A tryptophan on a β-strand offers its broad ring to the binder at this site, close to a helix that presents methionine, glutamine and leucine. The target is a dinitrogenase iron-molybdenum cofactor biosynthesis domain-containing protein from unclassified Syntrophaceae, and the binder is a nanobody. All structures and binding outcomes here are computer predictions, not measurements.

Target sequence: MRRIAVCQLAGRIAPLYDTTPEFVVFSIDDKGRVLERWTLNVGSMTSAEQTAMLGQLGVELVICGGAKQECQCHLREHNIRFIDNVIGNVEDAVARCLEGNLRSGEVIN

Starting nanobody: QVQLQESGGGLVQPGGSLRLSCAASGSISRFLFMGWYRQPPGKQREWVATILRNGVIFYADSVKGRFAISRDNAKNTVYLQMNDLKPEDTAVYYCNAIKGSKQSWGQGTQVTVSS

Here is the predicted structure of the unmutated complex.
Amino acid sequence: MRRIAVCQLAGRIAPLYDTTPEFVVFSIDDKGRVLERWTLNVGSMTSAEQTAMLGQLGVELVICGGAKQECQCHLREHNIRFIDNVIGNVEDAVARCLEGNLRSGEVIN
Amino acid sequence: QVQLQESGGGLVQPGGSLRLSCAASGSISRFLFMGWYRQPPGKQREWVATILRNGVIFYADSVKGRFAISRDNAKNTVYLQMNDLKPEDTAVYYCNAIKGSKQSWGQGTQVTVSS
């Protein structure tokens, strides 16, 4: 089982990792099927705290609008990959990701 | 779905202590995430402390050194020991737990720190 986290603001992908109010966490099986979906409230956490928590939760990939260099370094220290500059709907981004079709900078209609 | 019930809130003077309890309706040993959030008057809910299934503990900077989270799997209860309480700790405290895809919140317990 693999875990993916998506930064969320008001139902859409959040523009900034370091200020995102929440993550939507997806647990994925070996066939790319979503087994679990839940929301982690992180709005009052520092970026170091939220990254360490994602690492301990076994998150291996973050999808977000953007991240400061410091946040990107924290993600790398915890072996968490990052797809940035994504705009659009959380569920659609995850669906594209699971199909292997999501890249940094993608605008999802 | 697991039900959560907080208790132990109340009125306390600055510098005082309270112990909050969060009793679960089922076994907590398999919970991925158990934690405490609080909502100060007129503000948004903020994170306080977390204990993960693997035993790793996290605290918000504002409570580090004053608050201690713990759990008792035999009693299916998570605790928040709050020491050296300050007026800014005044809030409704909520217990939160995650098991699989199911997320549960308690009803909240009021903590008021006032002289």
């Amino acid at each position: 089982m693999r875990r993916i986290a998506v930064c969320q603001l008001a139902g859409r992908i959040a523009p900034l990792y370091d200020t995102t109010p929440e993550f939507v966490v997806f647990s994925i099986d070996d066939k790319g099927r979503v087994l679990e979906r839940w929301t982690l409230n992180v709005g009052s956490m520092t970026s170091a705290e939220q990254t360490a928590m994602l690492g301990q939760l076994g998150v291996e990939l973050v999808i977000c609008g953007g991240a400061k260099q410091e946040c990107q370094c924290h993600l790398r220290e915890h072996n968490i990959r990052f797809i940035d500059n994504v705009i659009g709907n959380v569920e659609d981004a995850v669906a594209r990701c699971l199909e292997g079709n999501l890249r940094s900078g993608e605008v999802i209609n | 779905q697991v039900q959560l019930q907080e208790s132990g809130g109340g009125l306390v003077q600055p510098g005082g202590s309270l112990r909050l309890s969060c009793a679960a309706s089922g076994s907590i040993s398999r919970f991925l995430f158990m934690g405490w959030y609080r909502q100060p008057p007129g503000k948004q809910r903020e994170w306080v402390a977390t204990i993960l299934r693997n035993g790793v503990i996290f605290y918000a900077d504002s409570v580090k050194g004053r608050f201690a989270i713990s759990r008792d799997n035999a009693k299916n209860t998570v605790y928040l020991q709050m020491n050296d309480l300050k007026p800014e700790d005044t809030a409704v405290y909520y217990c939160n737990a995650i098991k699989g895809s199911k997320q549960s919140w308690g009803q909240g317990t009021q903590v008021t720190v006032s002289s």

Residues are numbered sequentially along each chain, with no antibody numbering scheme. At the start, the nanobody's CDR1 and CDR3 loops meet the target strand around Trp38, while CDR2 lies against the helix bearing Met53, Gln56 and Leu57. Each trial modifies the running best, initially this starting design, and is judged against it.

If Y59F/I98Q is introduced, binding to the target is predicted to improve. In CDR2, Phe59 only grazes target Glu49, as the tyrosine does. In CDR3, Gln98 rests on target Trp38 like the isoleucine it replaces, but adds an amide capable of hydrogen bonding. Binder Phe33 also gains contact with Trp38. These modest differences do not single out either replacement, and both are carried forward.

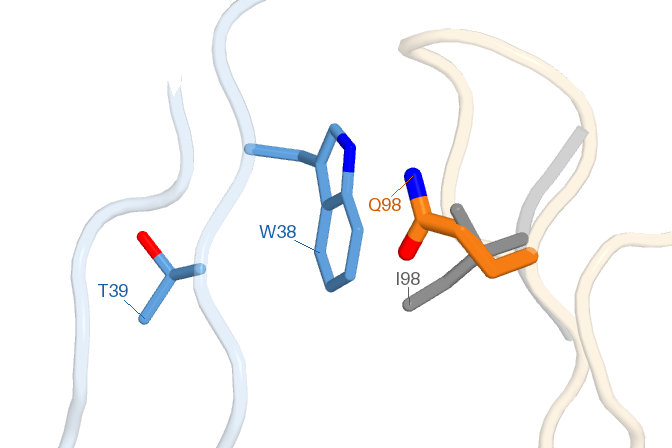
I98Q beside target Trp38 and Thr39, with the old side chain gray, the new one orange and target residues blue. Each close-up shows one of several predicted models, with close polar atoms joined by dashes; a bond that most other predictions lack is treated as absent in the text.

Engineered into the running best, L52H/S101A greatly loosens predicted binding, and no reliable pose emerges. Binder Leu52 normally lies against target Gln56, and Ser101 hydrogen-bonds to the backbone of target Arg37. Histidine makes the first position more polar and alanine removes the hydroxyl from the second, so either could be responsible.

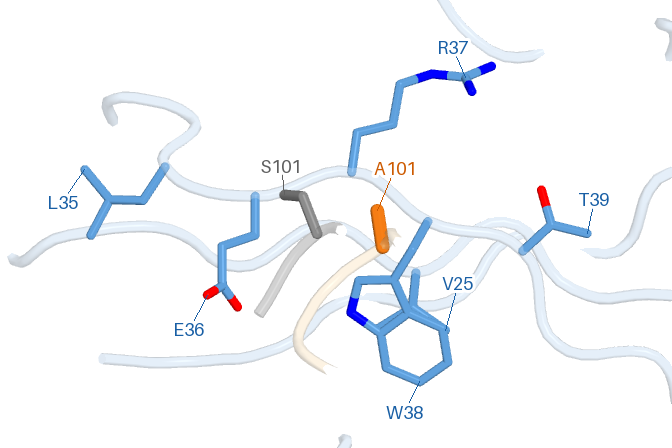
S101A near target Glu36, Arg37 and Trp38, with the variant laid onto the earlier pose.

With V56A/G100A introduced, the computed affinity falls. Binder Ala56 still touches target Gln56, and Ala100 in CDR3, like the glycine, only brushes target Glu36 and Trp38. The contacts do not explain the decline, though losing glycine's backbone freedom is one possible cost.

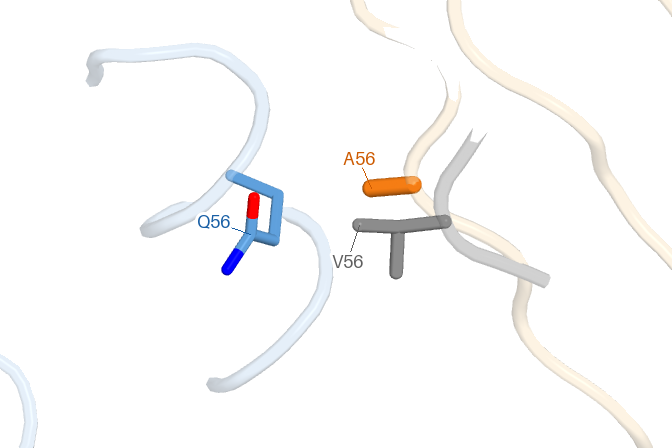
V56A beside target Gln56.

One would expect the F33W/Q98N variant to bind much more weakly than the running best, and its placement is uncertain. Binder Phe33 sits against target Trp38 and Leu40, and Gln98 also leans on Trp38. A larger ring may crowd this surface, while the shorter asparagine may fall short of it.

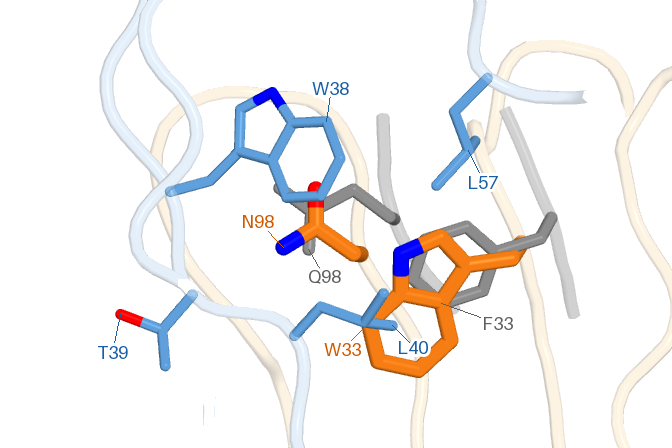
F33W/Q98N near target Trp38, Thr39, Leu40 and Leu57.

Making F58L/G100L would probably compromise binding. In CDR2, Leu58 keeps the phenylalanine's contacts with target Met53 and Gln56 but loses Ala52. Binder Leu100 gains no real grip on target Glu36 or Trp38 despite its bulk. The two effects cannot be separated here.

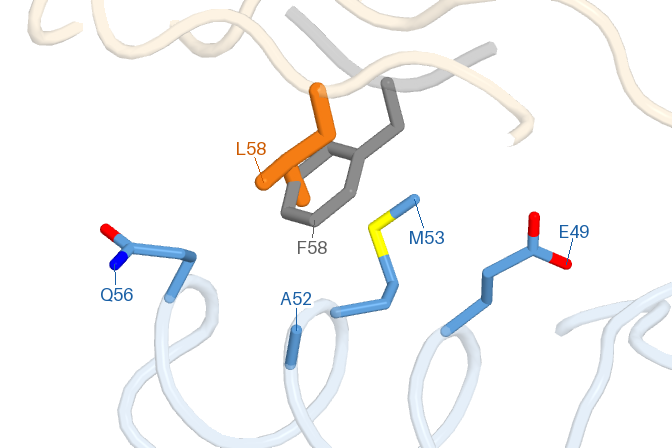
F58L beside target Glu49, Ala52, Met53 and Gln56.

The CDR1 pair L32H/F33A tightens predicted binding. Binder His32 retains the leucine's packing on target Trp38 and adds packing and a hydrogen bond with Glu36, a good use of a ring that is both flat and polar. Ala33 gives up the phenylalanine's hold on Trp38 and Leu40, and the pose shifts.

In the new pose, binder Arg53 forms a salt bridge with target Glu36, binder Leu52 moves from target Gln56 to Leu57, and binder Gln98 leaves Trp38. Framework Tyr37 trades its hydrogen bond with the backbone of target Asn41 for one with the side chain. Shrinking residue 33 may allow this resettling, though neither replacement is tested alone. Both join the running best.

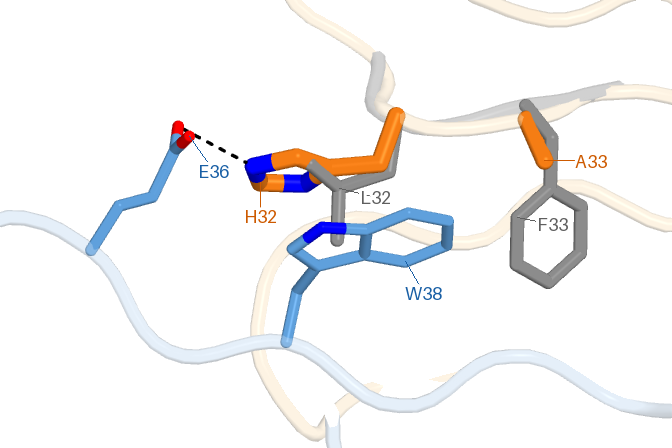
L32H/F33A beside target Glu36 and Trp38, with the earlier binder laid onto the variant's pose.

With L52V/S101Y in place, the modelled affinity drops. Binder Val52 still reaches target Leu57. Tyr101 extends much farther than serine, lying against target Val24 and Arg37 and hydrogen-bonding to Glu91. However, binder His32 loses its packing on Glu36 and Tyr37 its bond to Asn41. New contacts at the edge may not repay the disturbance of existing ones.

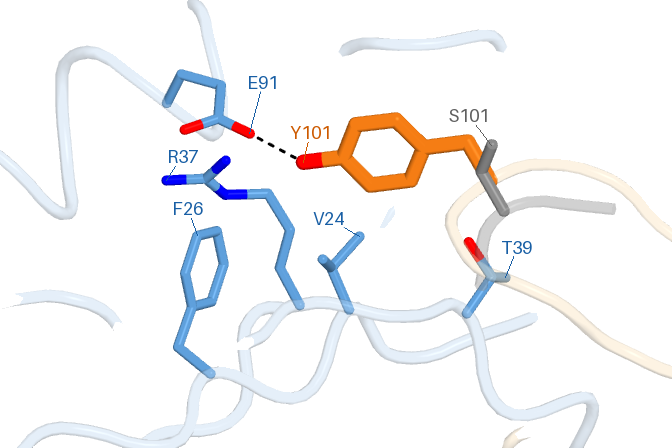
S101Y among target Val24, Phe26, Arg37, Thr39 and Glu91.

The A33I/R53K variant is expected to bind far more weakly, with no dependable pose. Isoleucine adds branched bulk where binder Ala33 just skims target Trp38. Lysine keeps the charge of binder Arg53 but lacks its flat, forked guanidinium group, which suits a carboxylate such as target Glu36. Either change might unsettle this region.

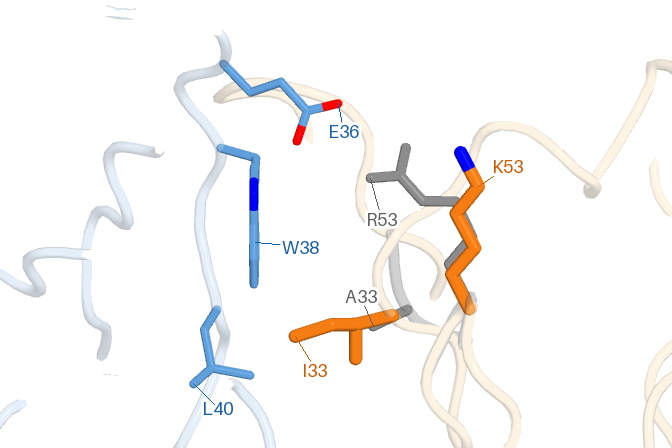
A33I/R53K near target Glu36, Trp38 and Leu40.

If F58N/G100L is made, binding is likely to suffer. Binder Asn58 stays on target Met53 and exchanges the phenylalanine's packing on Gln56 for a hydrogen bond. Leu100 preserves the backbone hydrogen bond that Gly100 now makes with target Thr39. Although contacts appear elsewhere, a small polar amide may cover the helix poorly, or leucine may strain CDR3.

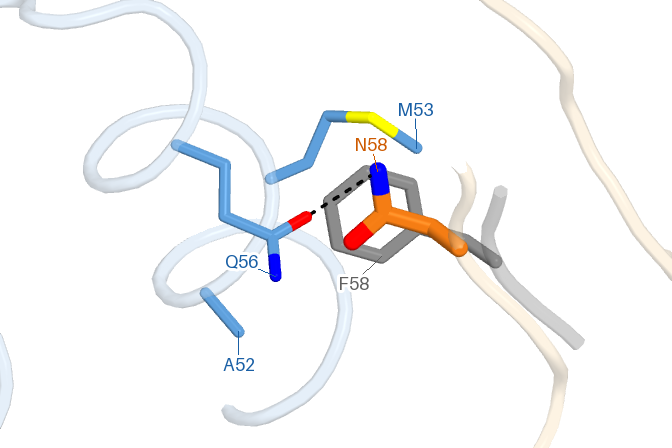
F58N beside target Ala52, Met53 and Gln56.

Built into the running best, H32M/F58G sharply weakens predicted binding and leaves the pose unresolved. Methionine cannot reproduce the hydrogen bond from binder His32 to target Glu36, and glycine removes the side chain covering target Met53 and Gln56. The variant thus strips features from both strand and helix contacts at once.

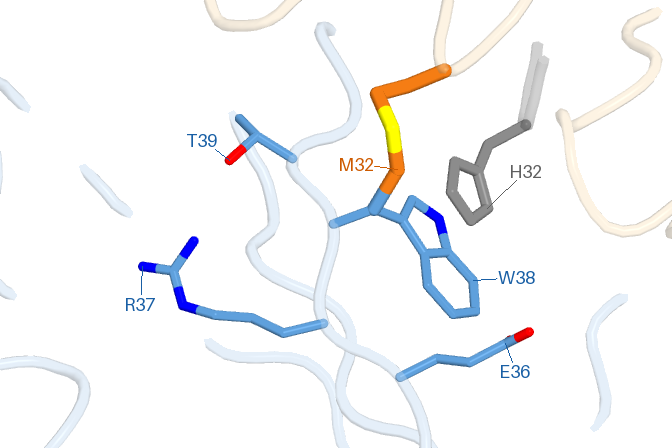
H32M near target Glu36, Arg37, Trp38 and Thr39.

With H32L/Q103E introduced, the predicted affinity declines. Binder Leu32 finds hydrophobic company in target Val25, Trp38 and Leu57 but gives up the bond to Glu36. In CDR3, Glu103 keeps the glutamine's hydrogen bond to target Asn41 while bringing a negative charge near target Glu22. Binder Arg53 also ends up near target Arg3. The lost bond and these like-charge pairings plausibly outweigh the added packing.

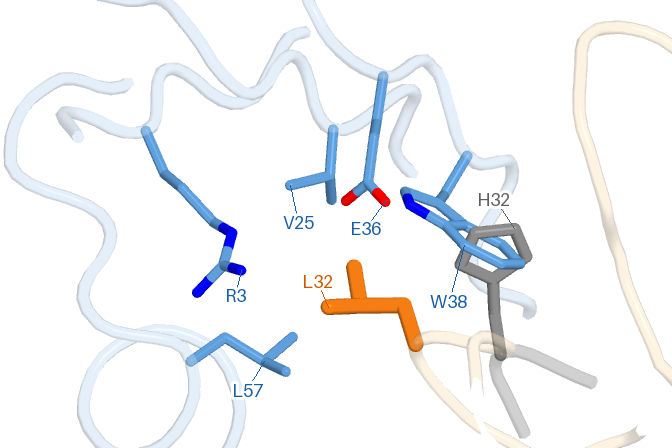
H32L among target Arg3, Val25, Glu36, Trp38 and Leu57.

One would expect V56W/F59I to bind less tightly than the running best. Binder Trp56 lies on target Gln56 just as valine does, finding no new partner for its large ring. Ile59 loses the phenylalanine's faint touch on target Glu49. Such small contact changes leave the cause unclear.

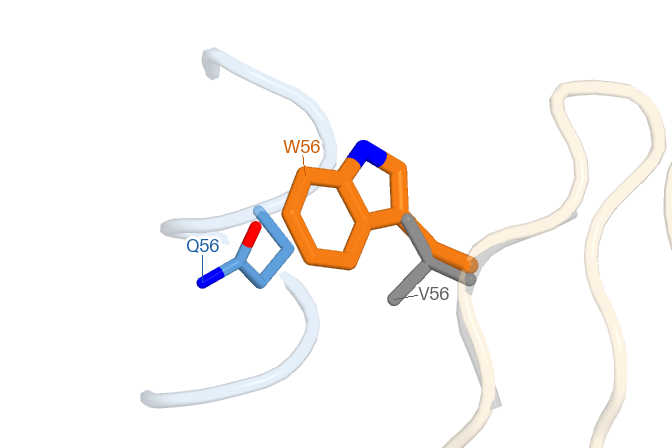
V56W beside target Gln56.

Introducing H32L/Q98V would probably compromise binding severely, and no trustworthy pose is found. Leucine again removes the binder's hydrogen bond from position 32 to target Glu36. Valine puts a short, branched hydrocarbon where Gln98 lightly meets target Thr39 and Asn41. Since H32L does less harm alongside Q103E, the glutamine may matter more than its light contacts suggest.

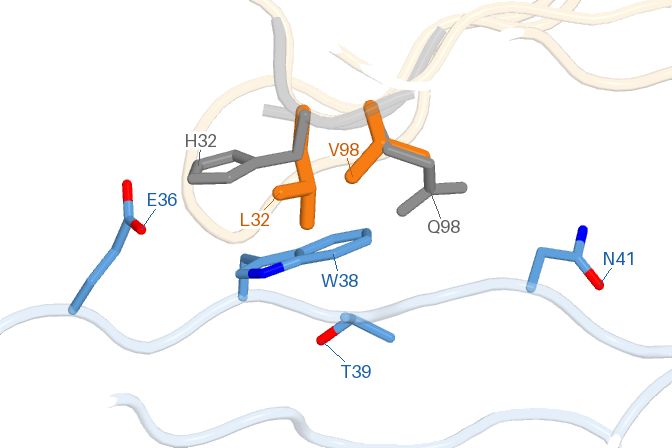
H32L/Q98V near target Glu36, Trp38, Thr39 and Asn41, with the variant laid onto the earlier pose.

Placed in the running best, R53V/Q98R loosens computed binding drastically, leaving no credible pose. Valine abolishes the salt bridge from binder Arg53 to target Glu36. Arginine at 98 brings extra length and charge beside target Thr39 and Asn41, where it may not fit.

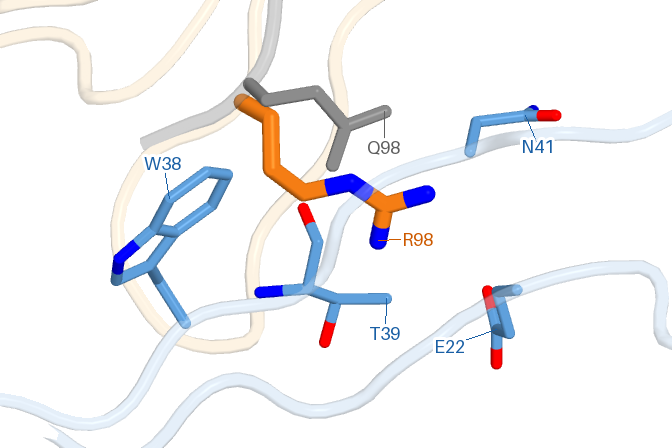
Q98R near target Glu22, Trp38, Thr39 and Asn41.

With H32P/Q98L, the modelled affinity falls steeply and the binder's position is uncertain. Proline removes the histidine's contacts with target Glu36 and Trp38 and constrains the CDR1 backbone. Leucine approaches the size of binder Gln98 but offers no side-chain hydrogen bonding near target Thr39 and Asn41.

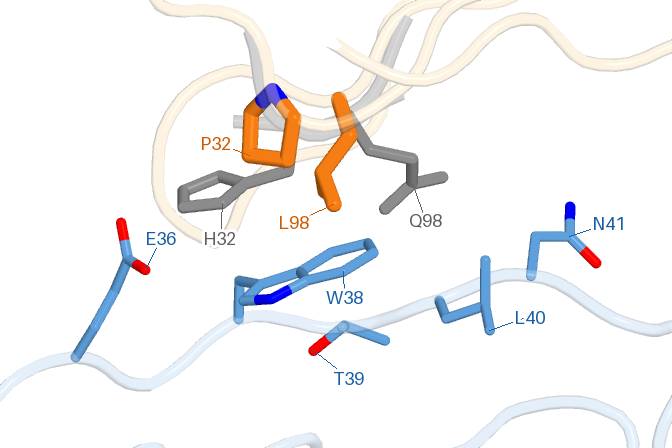
H32P/Q98L near target Glu36, Trp38, Thr39 and Asn41, with the variant laid onto the earlier pose.

The V56A/F58L variant is expected to bind far more tightly than the running best. Binder Ala56 keeps the contact with target Gln56, while Leu58 covers target Ala52 as well as the Met53 and Gln56 reached by phenylalanine. Binder Leu52 gains Met53, Asn54 hydrogen-bonds to the backbone of Gln56, and Gln98 returns to Trp38, although Tyr37 loses its bond to Asn41. Smaller side chains may let CDR2 settle more snugly against the helix, and both are carried forward.

Each of these replacements appears earlier in a weaker variant, paired with a change at Gly100 and before the pose shifts. Either circumstance could explain the difference, so a losing pair need not condemn both its members.

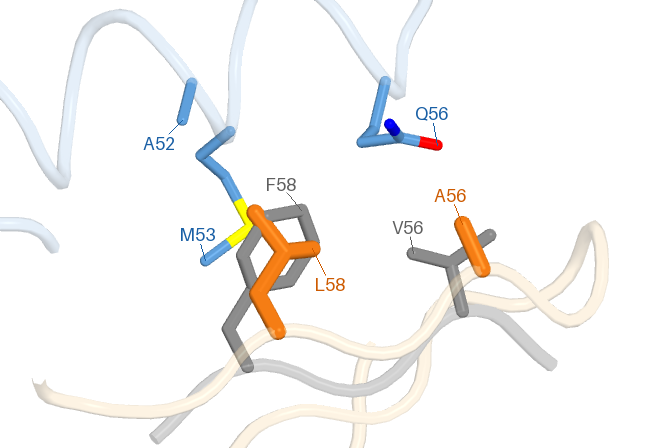
V56A/F58L beside target Ala52, Met53 and Gln56.

If L58K/G100L is made, predicted binding deteriorates badly, with no convincing pose. Lysine brings a charge onto the largely nonpolar patch that binder Leu58 covers around target Ala52 and Met53. Leucine again replaces Gly100, whose backbone pairs with target Thr39, and either change could be costly.

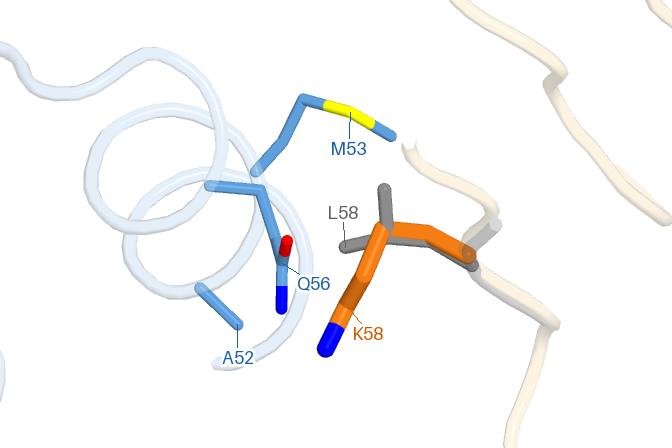
L58K near target Ala52, Met53 and Gln56.

Added to the running best, L58N/Q103H loosens predicted binding. Binder Asn58 retains target Met53 but loses Ala52 and Gln56. His103 only grazes target Asn41, forfeiting the glutamine's hydrogen bond. Binder Gln98 also slides from target Trp38 and Thr39 toward Leu40 and Asn41. Reduced helix coverage and the altered CDR3 contacts may both contribute.

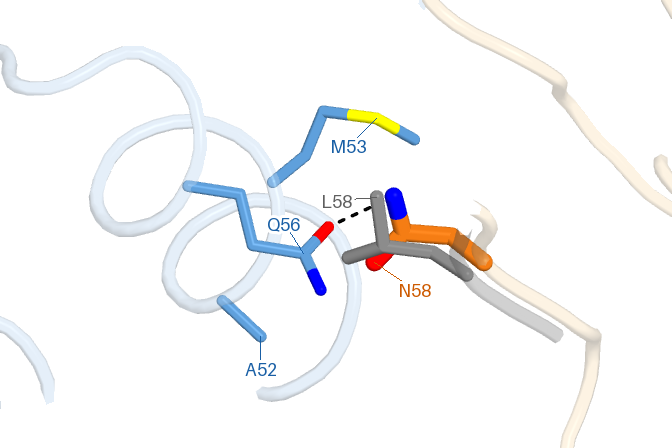
L58N beside target Ala52, Met53 and Gln56.

The overall best design carries L32H/F33A/V56A/F58L/Y59F/I98Q. It is predicted to bind far better than the starting nanobody, with a confidently modelled interface.

Final nanobody: QVQLQESGGGLVQPGGSLRLSCAASGSISRFHAMGWYRQPPGKQREWVATILRNGAILFADSVKGRFAISRDNAKNTVYLQMNDLKPEDTAVYYCNAQKGSKQSWGQGTQVTVSS

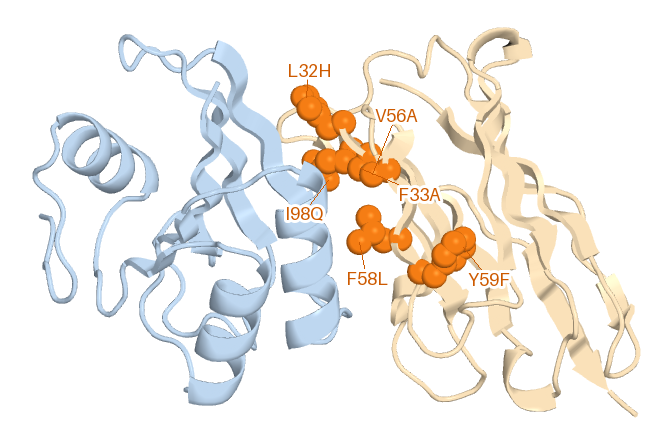
The final complex, with the target pale blue, the binder pale orange and side chains that differ from the start shown as orange spheres.

Along the target strand, the predictions favor a mix of packing and polar contacts. Binder His32 meets both Trp38 and Glu36, Arg53 supplies a positive charge for Glu36, and a small Ala33 accompanies them. In CDR3, glutamine at 98 serves Trp38 and Thr39, glycine at 100 pairs with the Thr39 backbone, and neutral glutamine at 103 bonds to Asn41.

On the target helix, they favor compact, mostly hydrophobic side chains. Binder Leu52 and Leu58, supported by Thr50 and framework Trp47, surround target Met53, while binder Ala56 and Asn54 meet target Gln56.

The predictions discourage polar or charged replacements at binder positions 52 and 58, added bulk at 33, 56 or 100, negative charge near target Glu22, and loss of His32, Arg53 or Gln98. Because every trial changes two residues, these preferences are inferences from pairs of replacements.